# Mutating a minibinder against a response regulator receiver domain protein

The target was a response regulator receiver domain protein from Campylobacterota.

Target sequence: MKILLIEDDEKIAKNIEKVFRQIGYRIDIAKDGEEGLYMAQNNNYDVLIVDWMLPKISGIDLLKKLKKEKNTPALILTAKSDIEDKVEGLNVADDYLTKPFEFEELIARVKALYRRSNNLNDNIIRVADLELNPETKEVRRAGKLIELTAKQFELLKYLMINKNKIVNTDMIQSNLWEMDDEINSNVINVYISHLRKKIDKDFDKKLIKTYRGMGFKLSDE

Starting minibinder: MSNFSFRIEEVRVEGKTETVLSFYDYDENGEPYVVQSISLDEETAERLRRVAAESRSEEEAFREAKRVLREAGFDESEFAFLEPVR

Predicted complex (target, then binder):
């Protein structure tokens, strides 16, 4: 699980970071709403934890802007009075947690959002006769089980979630590798070649397409 | 000897070395980027090295490289759209 925490209080952010790292989750931190929006737009996170009151862009306004592009599940941290006064927040966030909070409750709500998003995505993802089950990690093309490495599966899932959209190597790298990993774009092209051999080679309808100068698309068109 | 808009090169992936055919283009700033890479078996790689060495023009090199790929059973959608830069 990869989490983005958007929180300007350094002590709160460090405590939350420590708790999630101890249970094996990856977490990035943004210290204001402008940085947080940029990171959320340009990376794939499984869950956002967003403070309502942030410098530059509020947590609510951040989520309104982000929802135009992404459906990343979001938990808002807020003071109790803000919840009682703001029905608008209920329309843009998936859950709320009032301050002060127990870390066990924060973890439980983040896990529930992750499960719920995966259960919404636990409906098998389909493009033509290509099927991917996010829960079981099974992939089938025309009913045939396709064996993938972990990275190949992550790449295929990313392409299928973005079906009919062109994604370039920078977008793929940002969403599938950590920011301090040093890989070149040619490695990503090799992964695309591996996927084609596994899901397209033996089938008449080819789903992975290259758009010169722009990137790759998984599509049934 | 020939420096066409494609190269047979080796890329490290997950600690293993893969031989690939890479097709290049240039962005608006004149910087090269890889359009597509195709993972090769040893036999196909050797045939493509011969194409690169023996071809007299970019057009001939691309035509012959595509023929080698087709004969080796690669899907047309991986390479038919690829054209020389020059």
């Amino acid at each position: 699980m990869k989490i983005l925490l958007i929180e300007d209080d350094e002590k709160i952010a460090k405590n939350i970071e420590k708790v999630f790292r101890q249970i094996g989750y990856r977490i990035d931190i943004a210290k204001d709403g402008e940085e947080g929006l940029y990171m959320a737009q340009n990376n794939n996170y499984d869950v956002l934890i967003v403070d309502w009151m942030l410098p530059k862009i509020s947590g609510i306004d951040l989520l309104k802007k982000l929802k135009k592009e992404k459906n990343t599940p979001a938990l808002i941290l807020t003071a109790k009075s803000d919840i009682e006064d703001k029905v608008e927040g209920l329309n843009v966030a998936d859950d709320y947690l009032t301050k002060p909070f127990e870390f066990e409750e924060l973890i439980a709500r983040v896990k529930a959002l992750y499960r719920r998003s995966n259960n919404l995505n636990d409906n098998i993802i389909r493009v033509a006769d290509l099927e991917l089950n996010p829960e079981t990690k099974e992939v089938r093309r025309a009913g045939k089980l396709i064996e993938l490495t972990a990275k190949q599966f992550e790449l295929l899932k990313y392409l299928m979630i973005n079906k009919n959209k062109i994604v370039n190597t920078d977008m793929i790298q940002s969403n599938l590798w950590e920011m301090d990993d040093e890989i070149n774009s040619n490695v990503i092209n090799v992964y695309i070649s591996h996927l084609r051999k596994k899901i397209d080679k033996d089938f008449d309808k080819k789903l992975i397409k290259t758009y010169r100068g722009m990137g790759f698309k998984l599509s049934d068109e | 000897m020939s420096n066409f808009s494609f190269r047979i090169e080796e890329v490290r992936v997950e600690g293993k070395t893969e031989t690939v055919l890479s097709f290049y283009d240039y962005d608006e700033n004149g910087e090269p980027y890889v359009v597509q890479s195709i993972s090769l078996d040893e036999e196909t790689a050797e045939r493509l090295r011969r194409v690169a060495a023996e071809s007299r023009s970019e057009e001939e090199a691309f035509r012959e490289a595509k023929r080698v790929l087709r004969e080796a059973g690669f899907d047309e959608s991986e390479f038919a759209f690829l054209e020389p830069v020059r």

All structures and outcomes here were computed rather than measured, so every effect on binding is a prediction.

Round 1. The binder mutation E83N left the ranking about the same. This loop residue formed a backbone hydrogen bond to the target's R212, and asparagine kept it, as might be expected of a bond made by the main chain. The starting sequence remained the best design so far.

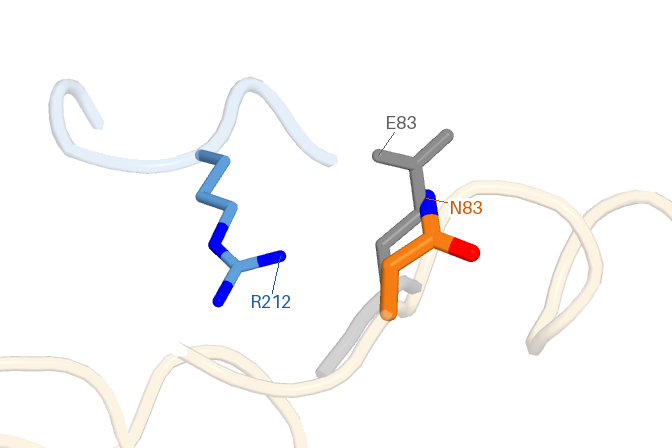
E83N beside the target's R212, with the old side chain in gray, the new one in orange and the target in blue. The close-ups each come from a single predicted structure, whose polar contacts are dashed; the discussion ignores those that don't recur across predictions.

Round 2. D25W and F81H together ranked far lower and were dropped. D25, on the binder's second strand, had formed a salt bridge with the target's R212, while the loop residue F81 had rested against the target's T210. The mutant could not be placed reliably on the target. Losing the charge pair was a plausible cause, but this round could not separate the two mutations.

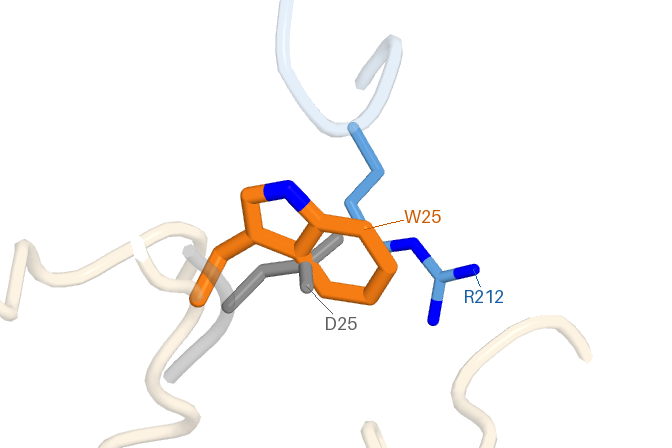
D25W near the target's R212.

Round 3. V13M was computed to be neutral and was not kept. Valine, on the binder's first strand, lay against the target's helical residues V190 and Y191. The longer methionine also reached the target's V187, but that added contact brought no clear benefit.

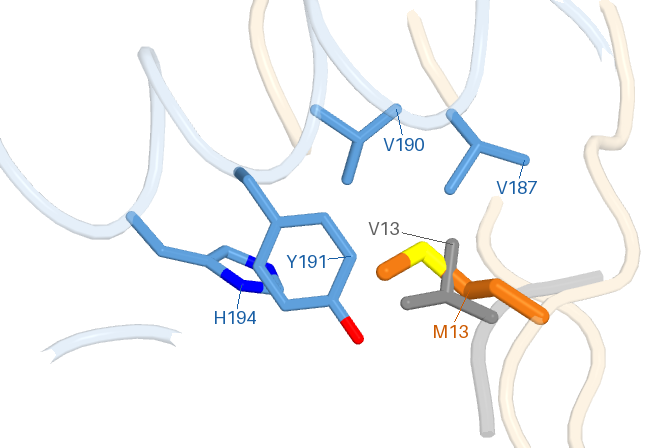
V13M with the target's V187, V190, Y191 and H194.

Round 4. Q36Y was expected to reduce affinity sharply and was discarded. From the binder's third strand, glutamine had hydrogen bonded to the target's R196 and T210. With tyrosine, no dependable binding arrangement emerged, perhaps because a rigid ring could not reproduce the bonds of a slender, flexible amide.

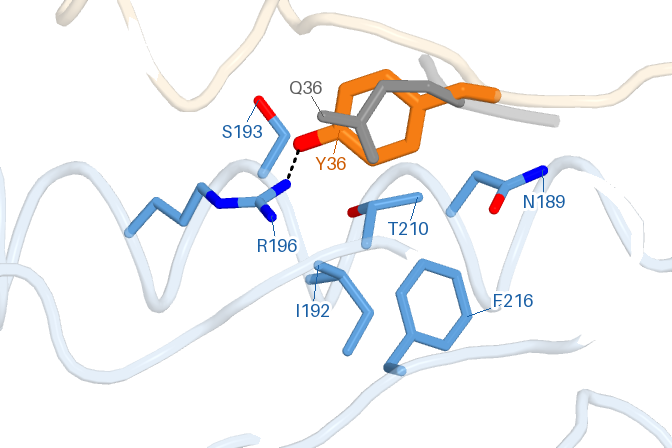
Q36Y among the target's N189, I192, S193, R196, T210 and F216.

Round 5. D25Q ranked lower than the best design so far, and the binder's position became uncertain. Glutamine is polar but uncharged, so it could not replace aspartate's salt bridge to the target's R212. This suggested that polarity alone was not enough here.

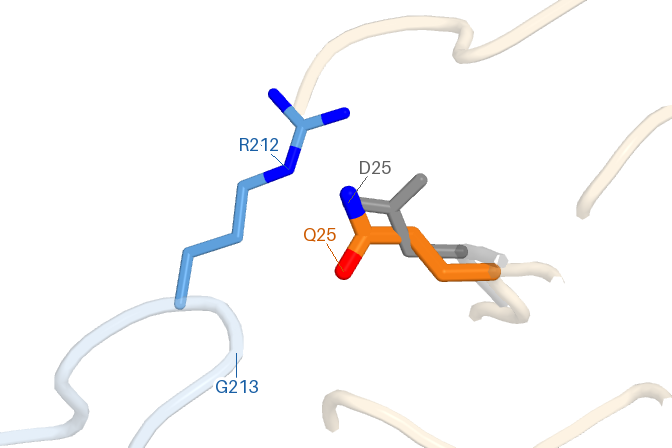
D25Q beside the target's R212 and G213.

Round 6. Pairing Y33D with Q36F was computed to be unfavorable, and neither was kept. On the binder's third strand, Y33 had leaned on the target's G213 and hydrogen bonded to its backbone. Aspartate offers much less surface, and phenylalanine cannot make Q36's hydrogen bonds to the target's R196 and T210. Either loss might have mattered, but the modelled complex was too uncertain to show new contacts.

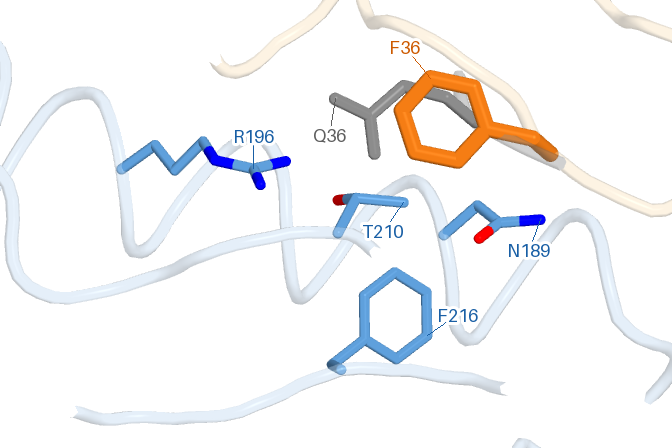
Q36F with the target's N189, R196, T210 and F216.

Round 7. D25Y ranked far lower, with no trustworthy placement of the binder. Like tryptophan and glutamine, tyrosine removed the negative charge facing the target's R212. It fared worse than glutamine, suggesting that aromatic bulk added a further penalty. The binder kept D25.

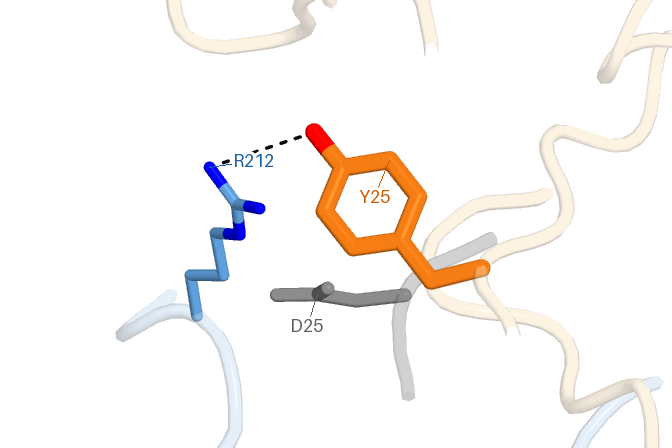
D25Y near the target's R212.

Round 8. E78M combined with E83N was expected to reduce affinity and was set aside. Methionine preserved the binder loop's contact with the target's R196, but N83 now only grazed the target's R212, and the binder's S39 lost its backbone hydrogen bond to the target's K197. Since E83N alone had been neutral, the cost probably came from E78M or from the combination.

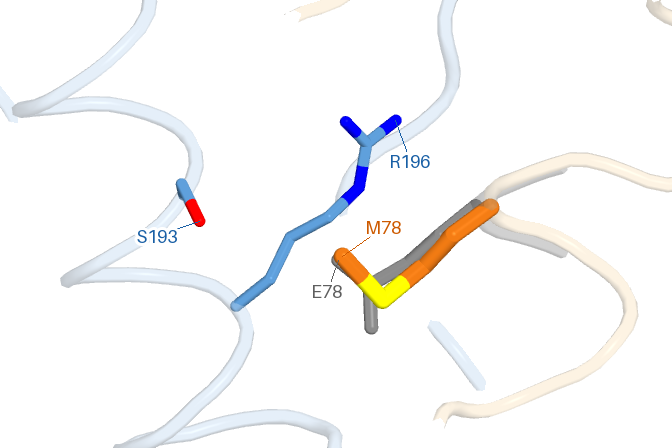
E78M beside the target's S193 and R196.

Round 9. G73N made no appreciable difference to the ranking and was not adopted. Both glycine and asparagine in this binder loop only brushed the target's K201, so the position seemed too peripheral for the swap to matter.

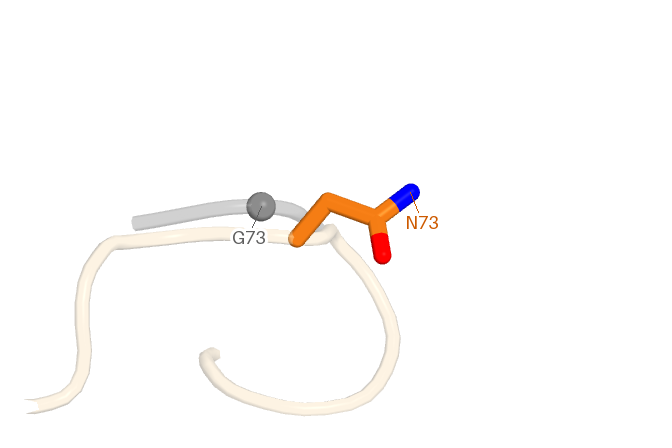
G73N, with no target residue close enough to be drawn.

Round 10. F81N with L82F ranked level with the best design so far, which was still the starting sequence. N81 traded the ring's contact with the target's T210 for a hydrogen bond to that residue's backbone, while its loop neighbor at 82 lost a faint contact with the target's R212. Elsewhere, the binder's E18 gained contact with the target's V190, but Q36 lost its hydrogen bond to the target's R196, and the binder's D75 and E78 stopped nestling against the target's K206 and R196, respectively. The gains and losses may have cancelled.

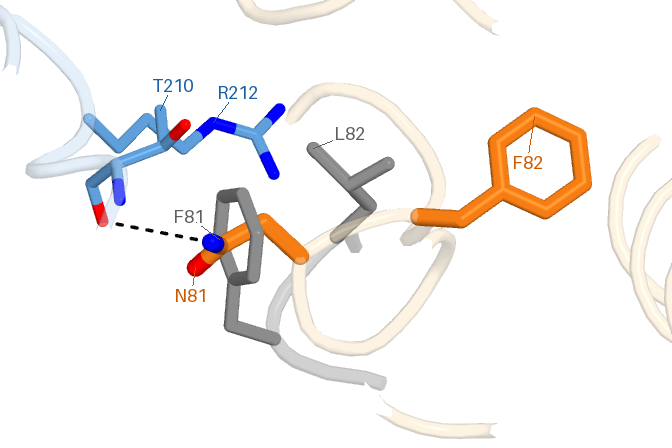
F81N and L82F with the target's T210 and R212.

Round 11. S39V was expected to enhance affinity, and it became the best design so far. Serine, on the binder's third strand, had made backbone hydrogen bonds to the target's S193 and K197. Valine kept both and also settled against V190, S193 and H194 on the target's helix, while the binder's E18 gained contact with V190. The nonpolar side chain probably covered this surface better, and valine's preference for strands may have helped too.

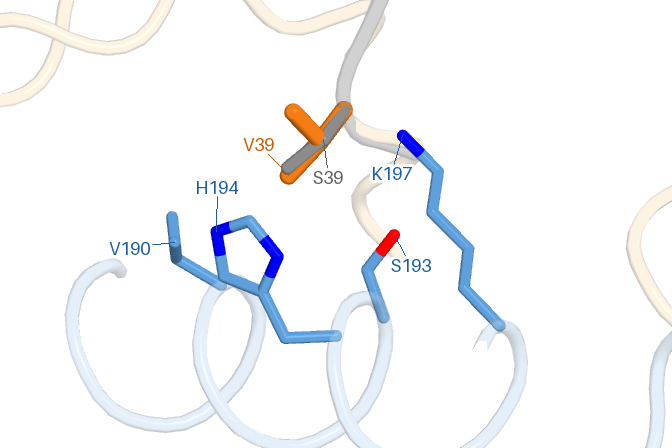
S39V with the target's V190, S193, H194 and K197.

Round 12. V39L, made on that new design, was computed to be neutral. Leucine still lay against the target's S193 and H194 and kept the backbone bond to S193, but gave up the contact with V190 and the bond to K197. The position apparently tolerated either aliphatic side chain, and valine stayed.

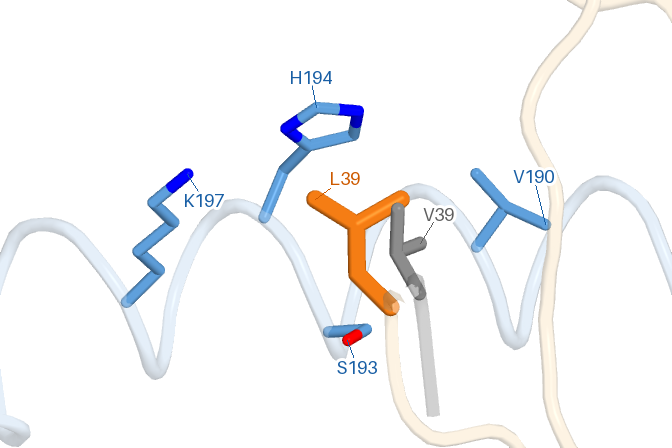
V39L with the target's V190, S193, H194 and K197.

Round 13. With F81M, predicted affinity was essentially unchanged, so the binder kept F81. Methionine rested on the target's T210 as phenylalanine had, suggesting that this loop contact did not require an aromatic ring.

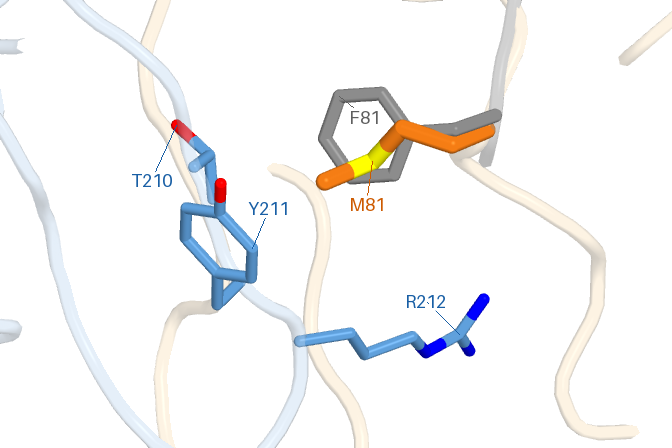
F81M near the target's T210, Y211 and R212.

Round 14. F23M ranked higher and was carried forward with S39V. Neither side chain, on the binder's second strand, made lasting contact with the target, so direct contacts did not explain the gain. Elsewhere, the binder's E83 exchanged its backbone hydrogen bond to the target's R212 for a salt bridge, possibly reflecting a small adjustment within the binder.

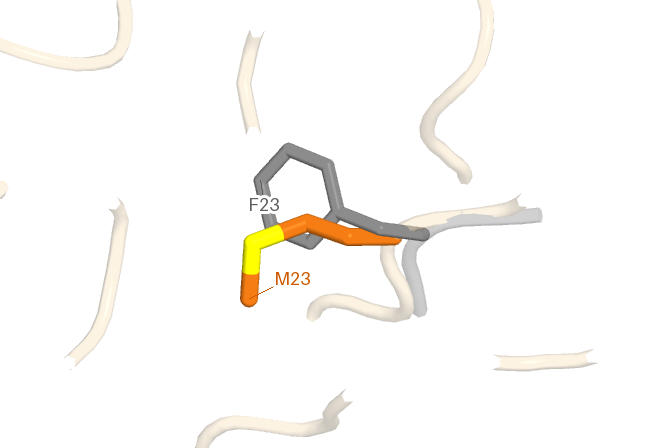
F23M, with no target residue near enough to be shown.

Round 15. I38V together with F74Y was computed to be favorable, and both were kept. On the binder's third strand, I38 had skimmed the target's S193, and valine lightly touched K197 as well. The binder's loop residue F74 had made no consistent contact, whereas tyrosine just reached that same lysine. The target's K197 also gained a salt bridge from the binder's E78 and a backbone hydrogen bond from V39, a bond seen earlier that had evidently lapsed. Meanwhile, the binder's D75 and E78 lost their close packing with the target's K206 and R196. Better engagement of K197 may have explained the gain, though neither mutation could be credited alone.

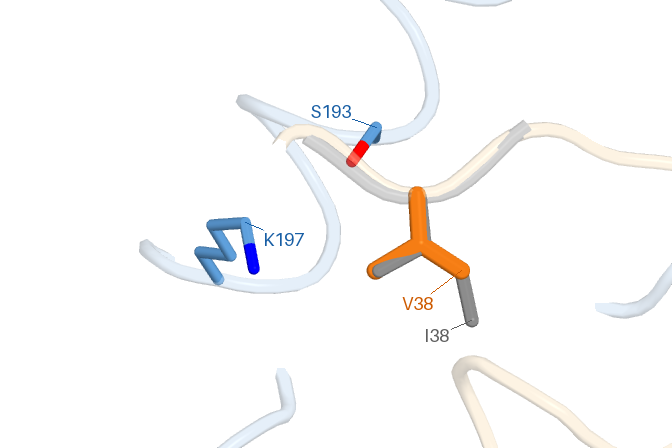
I38V beside the target's S193 and K197.

The best design overall carried F23M, I38V, S39V and F74Y. It ranked far higher than the starting design, and its interface was predicted with confidence.

Final minibinder: MSNFSFRIEEVRVEGKTETVLSMYDYDENGEPYVVQSVVLDEETAERLRRVAAESRSEEEAFREAKRVLREAGYDESEFAFLEPVR

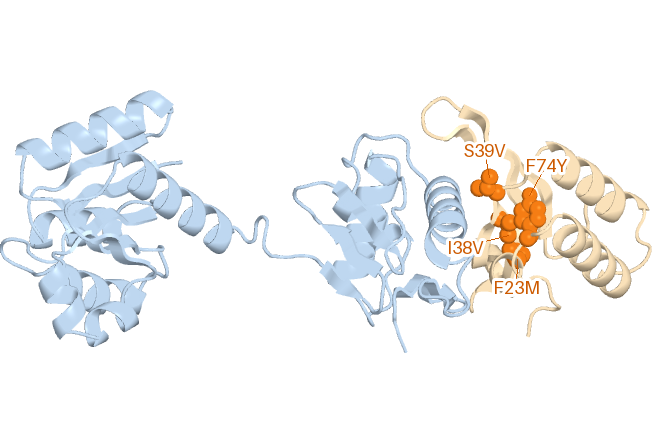
The final complex, with the target in pale blue, the binder in pale orange and the side chains changed by F23M, I38V, S39V and F74Y as orange spheres.

The predictions favored a binder that covered the target's helical surface from N186 to K197 with nonpolar side chains flanked by polar partners. The binder's V11, V13 and V39 gathered around the target's V190, with valine preferred to serine at 39 and leucine about as good. Around them, the binder's E14 and E18 hydrogen bonded to the target's Y191 and H194, while E78 and D75 formed salt bridges with the target's K197 and K206.

Around the target's T210 to G213, the predictions favored aspartate at binder position 25 to pair with the target's R212, and glutamine at 36 to bond with the target's R196 and T210. The binder's Y33, V35, F81 and E83 completed this patch, with some latitude at 81 and 83. Methionine at 23 and the pairing of V38 with Y74 were also favored, despite little or no direct contact. The changes to avoid, by these predictions, were neutral or aromatic replacements for D25, aromatic rings at 36, and E78M combined with E83N.